A binder for this site has to solve two chemical problems at once. The surface is crowded with acidic side chains, which call for positive charge or hydrogen bonds. Between them lie greasy and aromatic patches, which reward side chains that shed water and pack closely. A residue that suits one patch may be wasted a few ångströms away.

The target is a SUKH-4 immunity protein from Actinomycetes, and the binder is an 83-residue helical miniprotein. No laboratory measurements are used here: the structures and the effects on binding are all computational predictions. Whether any of these designs really binds is unknown. Each step tries one or more substitutions on the running best, and only a predicted improvement is carried forward.

Target sequence: MAADPRFRSLWSEDELIPYPREAWLEGGFSPDMLPAGDEIPLDVAVVYTGFLEGDIELFDTIQLSTEDGSLDIRLIVVGAVADNTDLLYVLDPRTGEILQFDLAQQDIQGVNSNFRTFVEFLYQFALFVEADEGKPGRAERAETLRTVLESIDPAAFAPDGWWPLVISQLR

Starting binder sequence: MRRRRRRRKRKRRKKWFEIFMKLFEDIVADREEEEEEEDEEQRRMREKFAAFLLSMAMSAWRKLAKDEDDDDFKEDDVSLKIQ

The two are predicted to dock like this:
Amino acid sequence: MAADPRFRSLWSEDELIPYPREAWLEGGFSPDMLPAGDEIPLDVAVVYTGFLEGDIELFDTIQLSTEDGSLDIRLIVVGAVADNTDLLYVLDPRTGEILQFDLAQQDIQGVNSNFRTFVEFLYQFALFVEADEGKPGRAERAETLRTVLESIDPAAFAPDGWWPLVISQLR
Amino acid sequence: MRRRRRRRKRKRRKKWFEIFMKLFEDIVADREEEEEEEDEEQRRMREKFAAFLLSMAMSAWRKLAKDEDDDDFKEDDVSLKIQ
């Protein structure tokens, strides 16, 4: 009912927020695409929450269109980067995929196959951060992280994706 | 138990802030001497990751700042909210 019990080792109860699990299930998401329970960590990273400016809120649906109409899609906002308001993490309800959209460059980058693995990767990244002791040995720990992440969501490691970039920077 | 959880949460947030800032600094320092094979796309992606790390550090910092708002030493943030 609540959150994945693993989250409690890193986050207190007031650091967990609800996500619209029941609405998403009624809208056609498979349970396999969603985290266990109906709460997720709010501040795992700045990827979630109220760093969005204007009227956009977490879990809002936004319309992204090009002026010539070649792109006209609706996406669910699942995160943002606080000091770069042009970067959004979005969930495509048509495919279940998580994408990073760069508003300034109008560029899209793959992140995860679904919301469940996106949250799982953020949890694993939090564990990696907890264990980091500085640059010595980080490359080996990053390779271990990559192995774990790729076993969870192999498609997230397509060559042009976000997570391969993350791992390459940690080595 | 309750005071230990609050201390643990603050310690974790401070640790996360320090680690994210350290990772950010390491990434920025490693960007010198760009290789001629690094094209504009690779540089842009590296900059996206650096921005991501800075945002994580700033989020941890803002959480610490909110804790200071209610760290008046009284146990009681709960009782203040009930007012």

For this starting binder, the modelling does not settle on a trustworthy placement against the target, so the earliest steps have few contacts to reason from.

Does Met56 to Phe leave the binding affinity of the binder intact? Yes, the predicted affinity is essentially intact, and the starting design remains the running best. Residue 56 sits in the binder's helix 2. Neither Met56 nor Phe56 has a dependable position against the target, so contacts cannot explain the result. Both side chains are large and hydrophobic, which may be why the exchange matters so little.

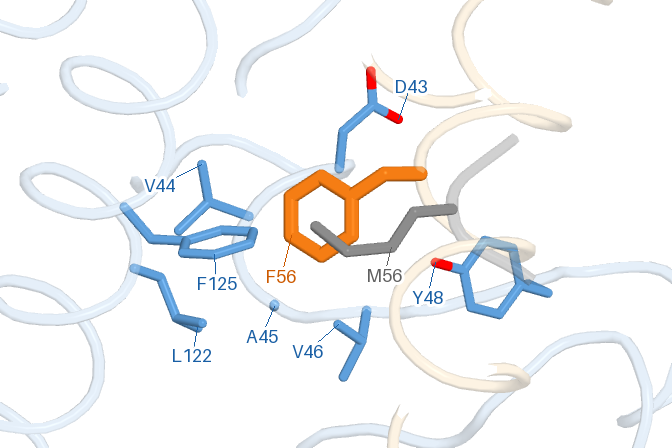
Binder Met56 to Phe, with the old side chain in gray, the new one in orange, and target residues including Asp43, Val46, Leu122 and Phe125 in blue. The close-ups each come from a single predicted structure, whose polar contacts are dashed; a bond that most other predictions lack is treated as absent in the text.

Could Leu23 to Glu, Ile27 to Val and Phe49 to Leu together give the binder a tighter hold on the target? No, a looser hold is predicted, and the running best stays as it was. Positions 23 and 27 are in the binder's helix 1, and 49 is in helix 2. No reliable contacts are available before or after. All three substitutions reduce greasy surface, and Glu23 adds a negative charge as well, so a loss of hydrophobic packing is a reasonable inference. The step cannot say which of the three matters most.

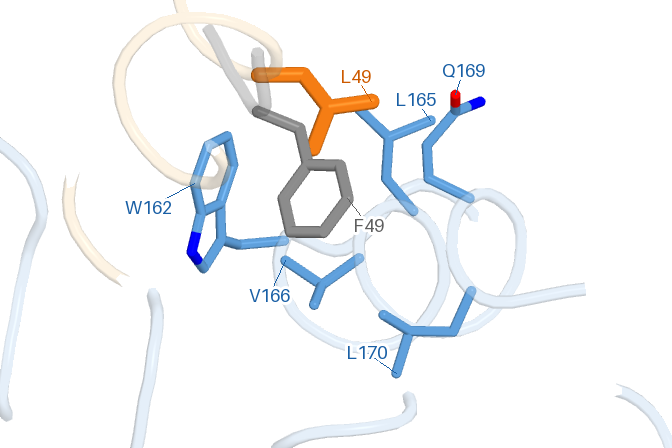
Binder Phe49 to Leu, drawn with target residues Trp162, Leu165, Val166, Gln169 and Leu170.

Would Lys48 to Val with Ser55 to Lys weaken or strengthen the binder's grip on the target? The prediction is that it weakens it, so neither substitution is kept. Both positions lie in the binder's helix 2, and again no trustworthy contacts exist for the old or new side chains. Val48 can neither pair with an acid nor form a side-chain hydrogen bond, which may be a handicap on so acidic a surface. Lys55 arrives at the same time, so the blame can't be divided.

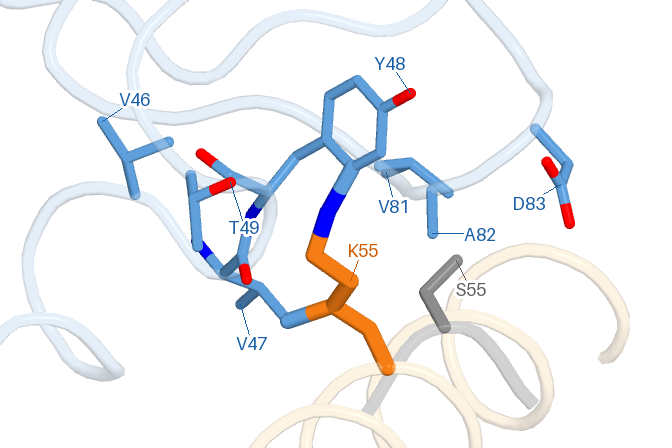
Binder Ser55 to Lys, drawn with target residues including Val81, Ala82 and Asp83.

After Glu41 to Leu, does the binder bind the target more or less avidly? Apparently neither; predicted binding looks unchanged, and the running best stands. Residue 41 is near the start of the binder's helix 2. Glu41 has no dependable placement. Leu41 does appear in a usable model, but it makes no lasting contact with the target. A side chain that finds nothing to hold would be expected to change little.

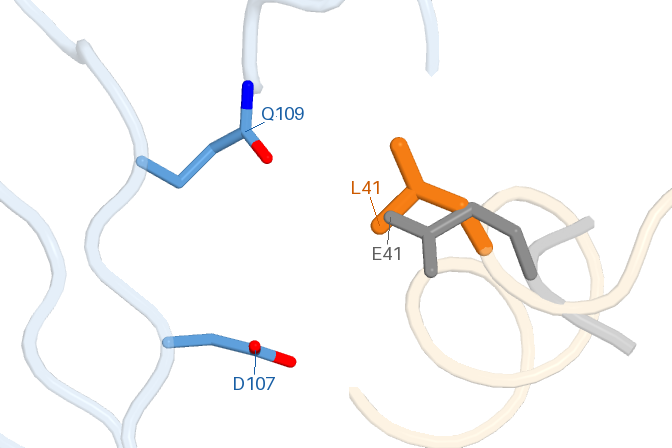
Binder Glu41 to Leu, drawn with target residues Asp107 and Gln109.

Does the pair Lys9 to Arg and Lys15 to Arg leave the binding affinity intact? Yes, the predicted affinity is intact, though with no gain the running best does not change. Both residues belong to the binder's helix 1, and neither version offers contacts that can be trusted. Lys and Arg are both long and positively charged, so the likely reason is that the main chemistry survives the exchange.

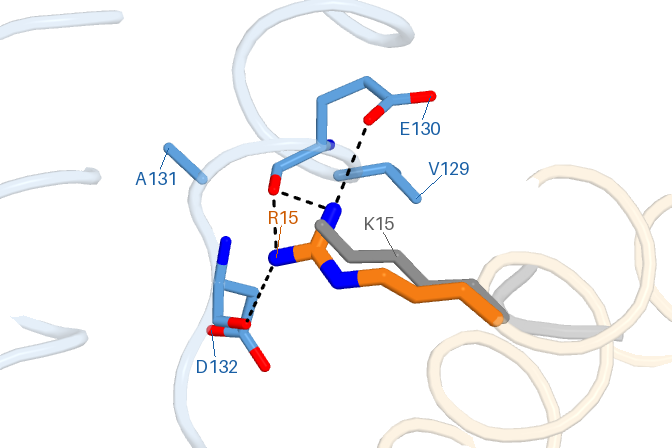
Binder Lys15 to Arg, drawn with target residues Val129, Glu130, Ala131 and Asp132.

Could Arg12 to Ile, Ile19 to Val and Ala51 to His give the binder a tighter hold? Yes, a tighter hold is predicted, and all three substitutions enter the new running best. The old side chains had no reliable contacts, but the new ones can be placed. In helix 1, the binder's Ile12 rests against target Glu130, and its Val19 against target Val129 and Asp132. In helix 2, binder His51 hydrogen-bonds to target Asp83 and also lies against Asn84. His offers a polar ring where Ala has only a methyl group, which may help beside an acid. The three arrive together, so none earns the credit alone.

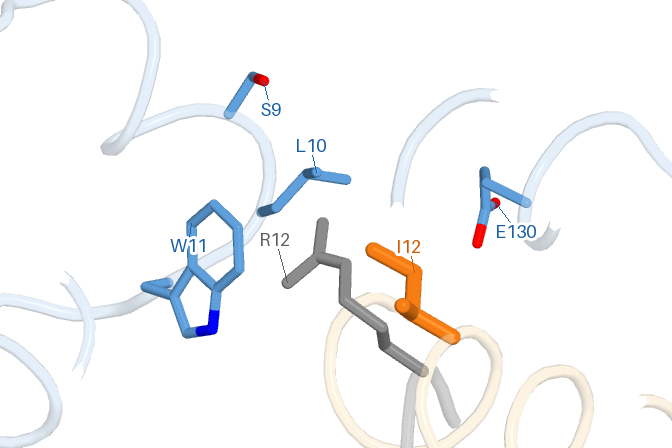
Binder Arg12 to Ile, drawn with target residues Ser9, Leu10, Trp11 and Glu130.

Would Arg44 to Thr, Ser55 to Met and Met56 to Ile weaken or strengthen the grip? They weaken it greatly, according to the prediction, and the running best is kept. All three positions are in the binder's helix 2. Beforehand, binder Ser55 packs against target Val81 and its side chain hydrogen-bonds to the backbone of target Ala82. Binder Arg44 only grazes target Gln105, and binder Met56 only grazes target Asp43. Afterwards none of the new side chains can be placed with confidence. Met55 has no hydroxyl to replace that of Ser55, a plausible part of the loss, but the three effects are not separated.

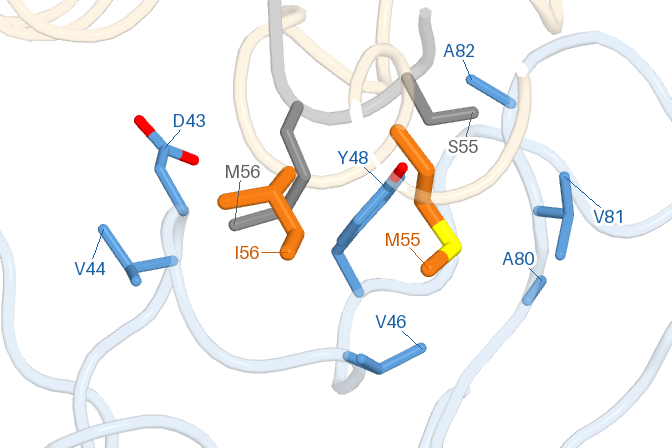
Binder Ser55 to Met and Met56 to Ile, drawn with target residues including Asp43, Val46, Val81 and Ala82.

After Lys15 to Asn and Phe49 to Met, does the binder bind more or less avidly? Far less avidly, the prediction suggests, so the running best is untouched. In helix 1, the side chain of binder Lys15 had hydrogen-bonded to the backbone of target Glu130 and Asp132. In helix 2, binder Phe49 had packed against target Trp162, Val166 and Gln169. The replacements have no reliable placement. Asn is shorter and uncharged, and Met lacks an aromatic ring, so both anchors may suffer, in proportions this step cannot show.

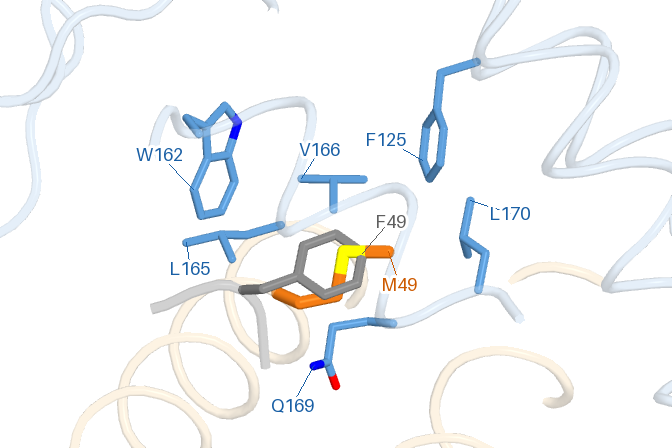
Binder Phe49 to Met, drawn with target residues including Phe125, Trp162, Val166 and Gln169.

Does the trio Arg44 to Ala, Leu54 to Arg and Arg62 to Lys leave the affinity intact? No, the predicted affinity drops sharply, and none of the three is adopted. All sit in the binder's helix 2. Before the change, binder Arg44 brushes target Gln105, Leu54 packs against target Asp83, and Arg62 lies against target Phe51. Afterwards there is no dependable placement. Charge alone would seem to favor Arg54 beside Asp83, so the known contacts do not explain the size of the fall.

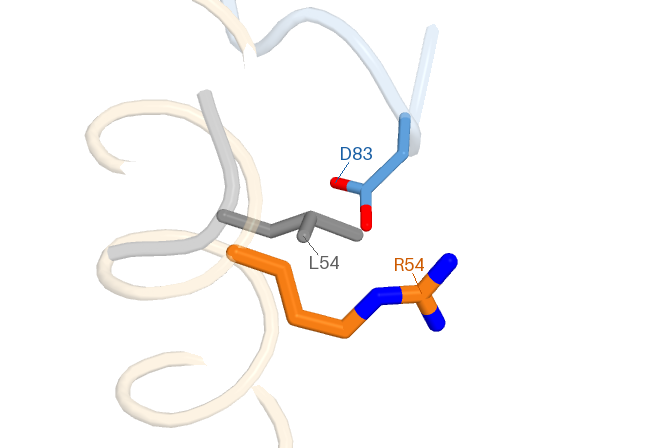
Binder Leu54 to Arg, drawn with target residue Asp83.

Could Phe20 to Leu, Ile27 to Tyr and Arg46 to Phe give a tighter hold? No, the predicted hold stays similar, and the running best is retained. In helix 1, binder Phe20 touches target Phe125 and Val129, while Leu20 keeps only Val129; position 27 packs against target Gln169 either way. In helix 2, binder Arg46 also packs on Gln169, but Phe46 finds no steady partner. Elsewhere, binder Asp30 and Glu34 gain salt bridges with target Arg171, and Lys9 a hydrogen bond to the backbone of target Ser9. Against that, binder Lys48 loses its salt bridge with target Asp102, and both His51 and Leu54 lose contact with target Asp83. Gains and losses may roughly cancel.

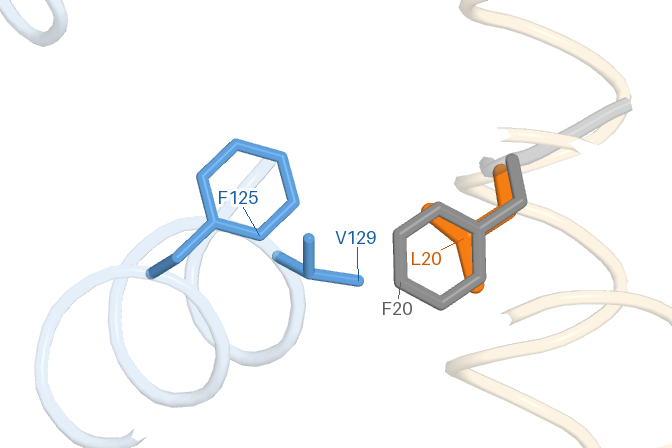
Binder Phe20 to Leu, drawn with target residues Phe125 and Val129.

Would Trp16 to Arg together with Lys48 to Tyr weaken or strengthen the grip? They strengthen it by a large margin in the predictions, and both join the new running best. In helix 1, binder Trp16 packed against target Leu10, Trp11, Ala126 and Val129 and hydrogen-bonded to Glu130. Arg16 keeps Trp11, hydrogen-bonds to the backbone of Leu10, and forms salt bridges with target Glu15 and Asp43. In helix 2, binder Lys48 had salt bridges with target Asp102 and Asp107. Tyr48 trades them for a hydrogen bond to Asp102, still packs on Leu87 and Trp162, and adds Gln100. New contacts also appear from binder Arg8, Arg13 and Asp30. Arg's positive charge beside two acids is a likely benefit, but the pair is not tested separately.

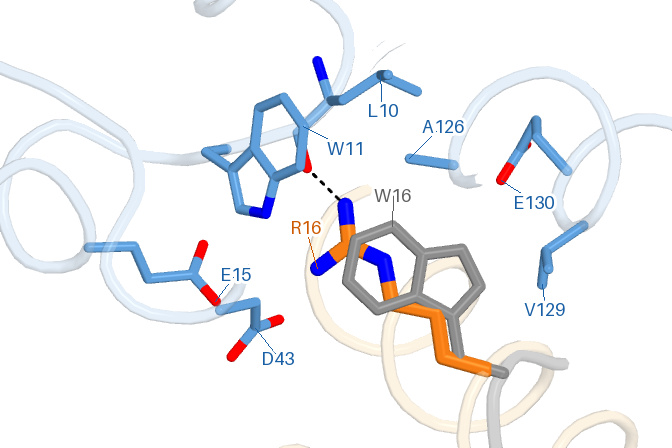
Binder Trp16 to Arg, drawn with target residues including Leu10, Trp11, Glu15, Asp43 and Glu130.

After Arg44 to Asn and Phe52 to Leu, does the binder bind more or less avidly? Much less avidly, it is predicted, so the running best stays put. Both positions are in the binder's helix 2. Arg44 now forms a salt bridge with target Asp107, and Phe52 packs among target Leu122, Phe125 and Trp162. Neither replacement can be placed reliably. Asn carries no charge and Leu no aromatic ring, so both kinds of contact are probably weakened, though their shares are unknown.

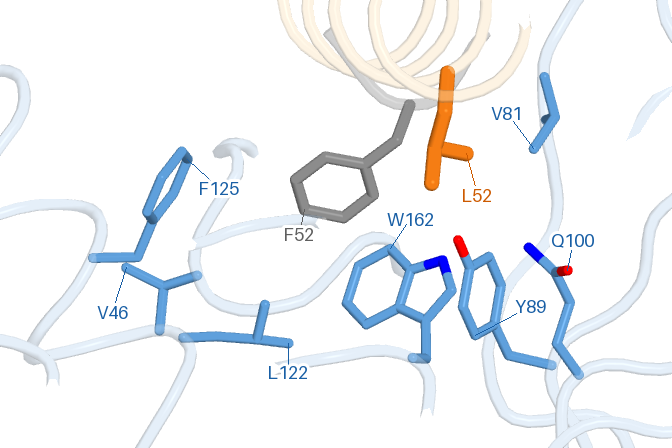
Binder Phe52 to Leu, drawn with target residues including Val46, Leu122, Phe125 and Trp162.

Does the set Leu23 to Gln, Arg62 to Tyr and Lys63 to Thr leave the affinity intact? No, a large drop is predicted, and the running best is unchanged. In helix 1, binder Leu23 packs against target Arg138 and Leu170. In helix 2, binder Lys63 lies along target Glu15, while Arg62 merely skims target Phe51. After the change, no trustworthy contacts remain to compare. Gln23 is polar where Leu23 was greasy, and Thr63 has no charge to offer Glu15. Either could contribute, and the step does not distinguish them.

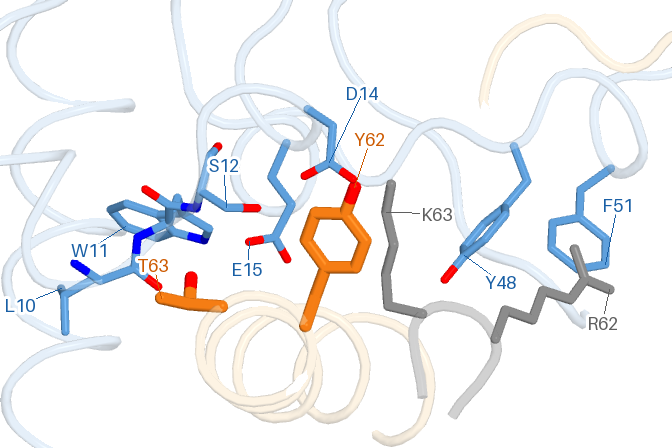
Binder Arg62 to Tyr and Lys63 to Thr, laid onto the earlier design's pose with target residues including Glu15, Tyr48 and Phe51.

Could Arg5 to Glu, Met56 to Phe and Phe73 to Glu give a tighter hold? No, a looser hold is predicted, and the running best remains. Position 5 in helix 1 and position 73 in helix 3 have no lasting target contact before or after. In helix 2, binder Met56 packs on target Asp43, and Phe56 adds Val46, so the local contacts do not account for the decline. Some contacts also appear around binder His51, Leu53 and Leu54, but helix 1 loses others: Arg8 to the backbone of target Ser9, Lys15 to the backbone of Asp132, and Arg16 to Trp11. Extra negative charge facing an acidic surface may be unhelpful even at a distance.

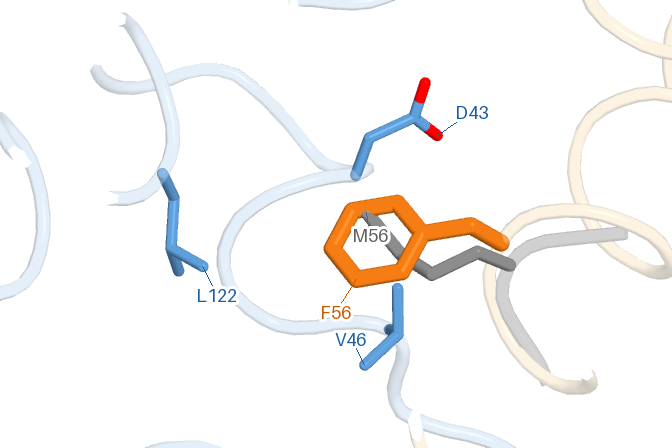
Binder Met56 to Phe, drawn with target residues Asp43, Val46 and Leu122.

Would Ala60 to Gln, on its own, weaken or strengthen the grip? It strengthens it, by a plain margin in the predictions, and becomes part of the new running best. Residue 60 is in the binder's helix 2. Ala60 has no steady partner, whereas Gln60 hydrogen-bonds to target Asp43. Binder Lys63 also gains a salt bridge with Asp43, and the backbone of binder Met45 a hydrogen bond to target Trp162. A few helix 1 contacts, from Arg8, Arg13 and Arg16, disappear. Gln's longer, polar side chain probably suits this acid better than Ala's methyl group.

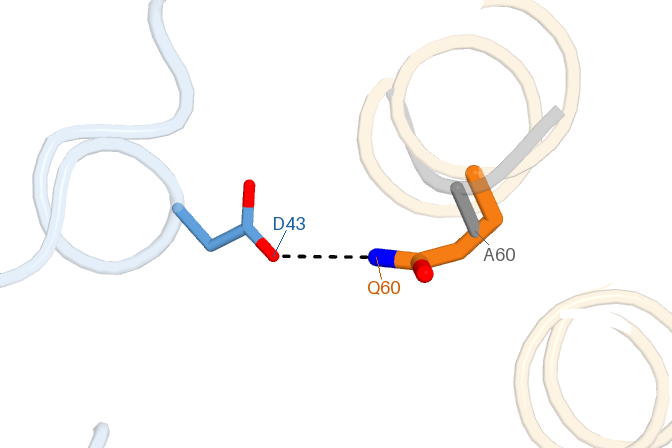
Binder Ala60 to Gln, drawn with target residue Asp43.

After Glu41 to Arg, does the binder bind more or less avidly? Far less avidly, it is predicted, so the substitution is dropped. Glu41 only skims target Gln109 and Asp160, while Arg41 hydrogen-bonds to Gln109 and to the backbone of Asp160. The local picture therefore looks better, not worse. Elsewhere, binder Asp26 loses its salt bridge with target Lys135, Met45 its backbone hydrogen bond to Trp162, and His51 its packing on Leu87. Those losses may contribute, but the contacts do not fully explain so large a fall.

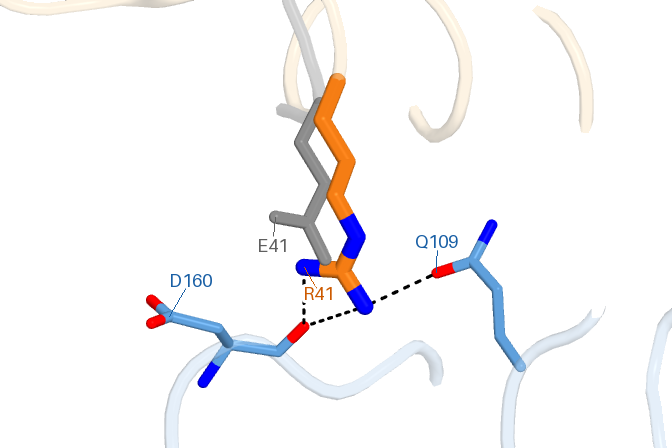
Binder Glu41 to Arg, drawn with target residues Gln109 and Asp160.

The overall best is therefore the design that gained Gln60. It differs from the start by Arg12 to Ile, Trp16 to Arg, Ile19 to Val, Lys48 to Tyr, Ala51 to His and Ala60 to Gln. It is predicted to bind far better than the starting design, and its modelled interface is confident.

Final binder sequence: MRRRRRRRKRKIRKKRFEVFMKLFEDIVADREEEEEEEDEEQRRMREYFAHFLLSMAMSQWRKLAKDEDDDDFKEDDVSLKIQ

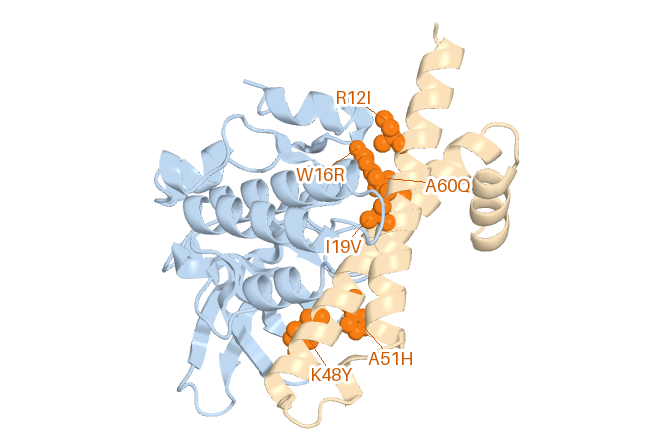
The whole final complex, with the target in pale blue, the binder in pale orange, and the side chains that differ from the start as orange spheres.

What the predictions favor is a binder that keeps its two chemistries in their places. Toward the target's acids they favor positive or hydrogen-bonding side chains: binder Arg16 near Glu130, Lys63 near Glu15 and Asp43, Arg44 near Asp107, and Gln60 near Asp43. Gln60 has the clearest support, since it was tested alone. Arg44 fared badly as Thr, Ala or Asn, but always in company. Lys15 seems to tolerate Arg, while Asn appeared only in a losing pair.

Toward the greasy patch around target Phe125, Trp162 and Val166, they favor keeping binder Phe49 and Phe52 aromatic, and keeping Leu23 hydrophobic where it meets Leu170. Smaller, non-aromatic or polar replacements there came only in losing combinations. Tyr48 serves both needs, packing on target Leu87 while hydrogen-bonding to Asp102 and Asp107. Near the target's loop at 81 to 84, His51 and a small, hydroxyl-bearing Ser55 look suitable, again without isolated proof.

The things to avoid are trimming the aromatic anchors, removing positive charge that faces an acid, and putting Arg at position 41, where one new pair of hydrogen bonds came with a large predicted loss. A new contact is worth having only if the rest of the interface holds.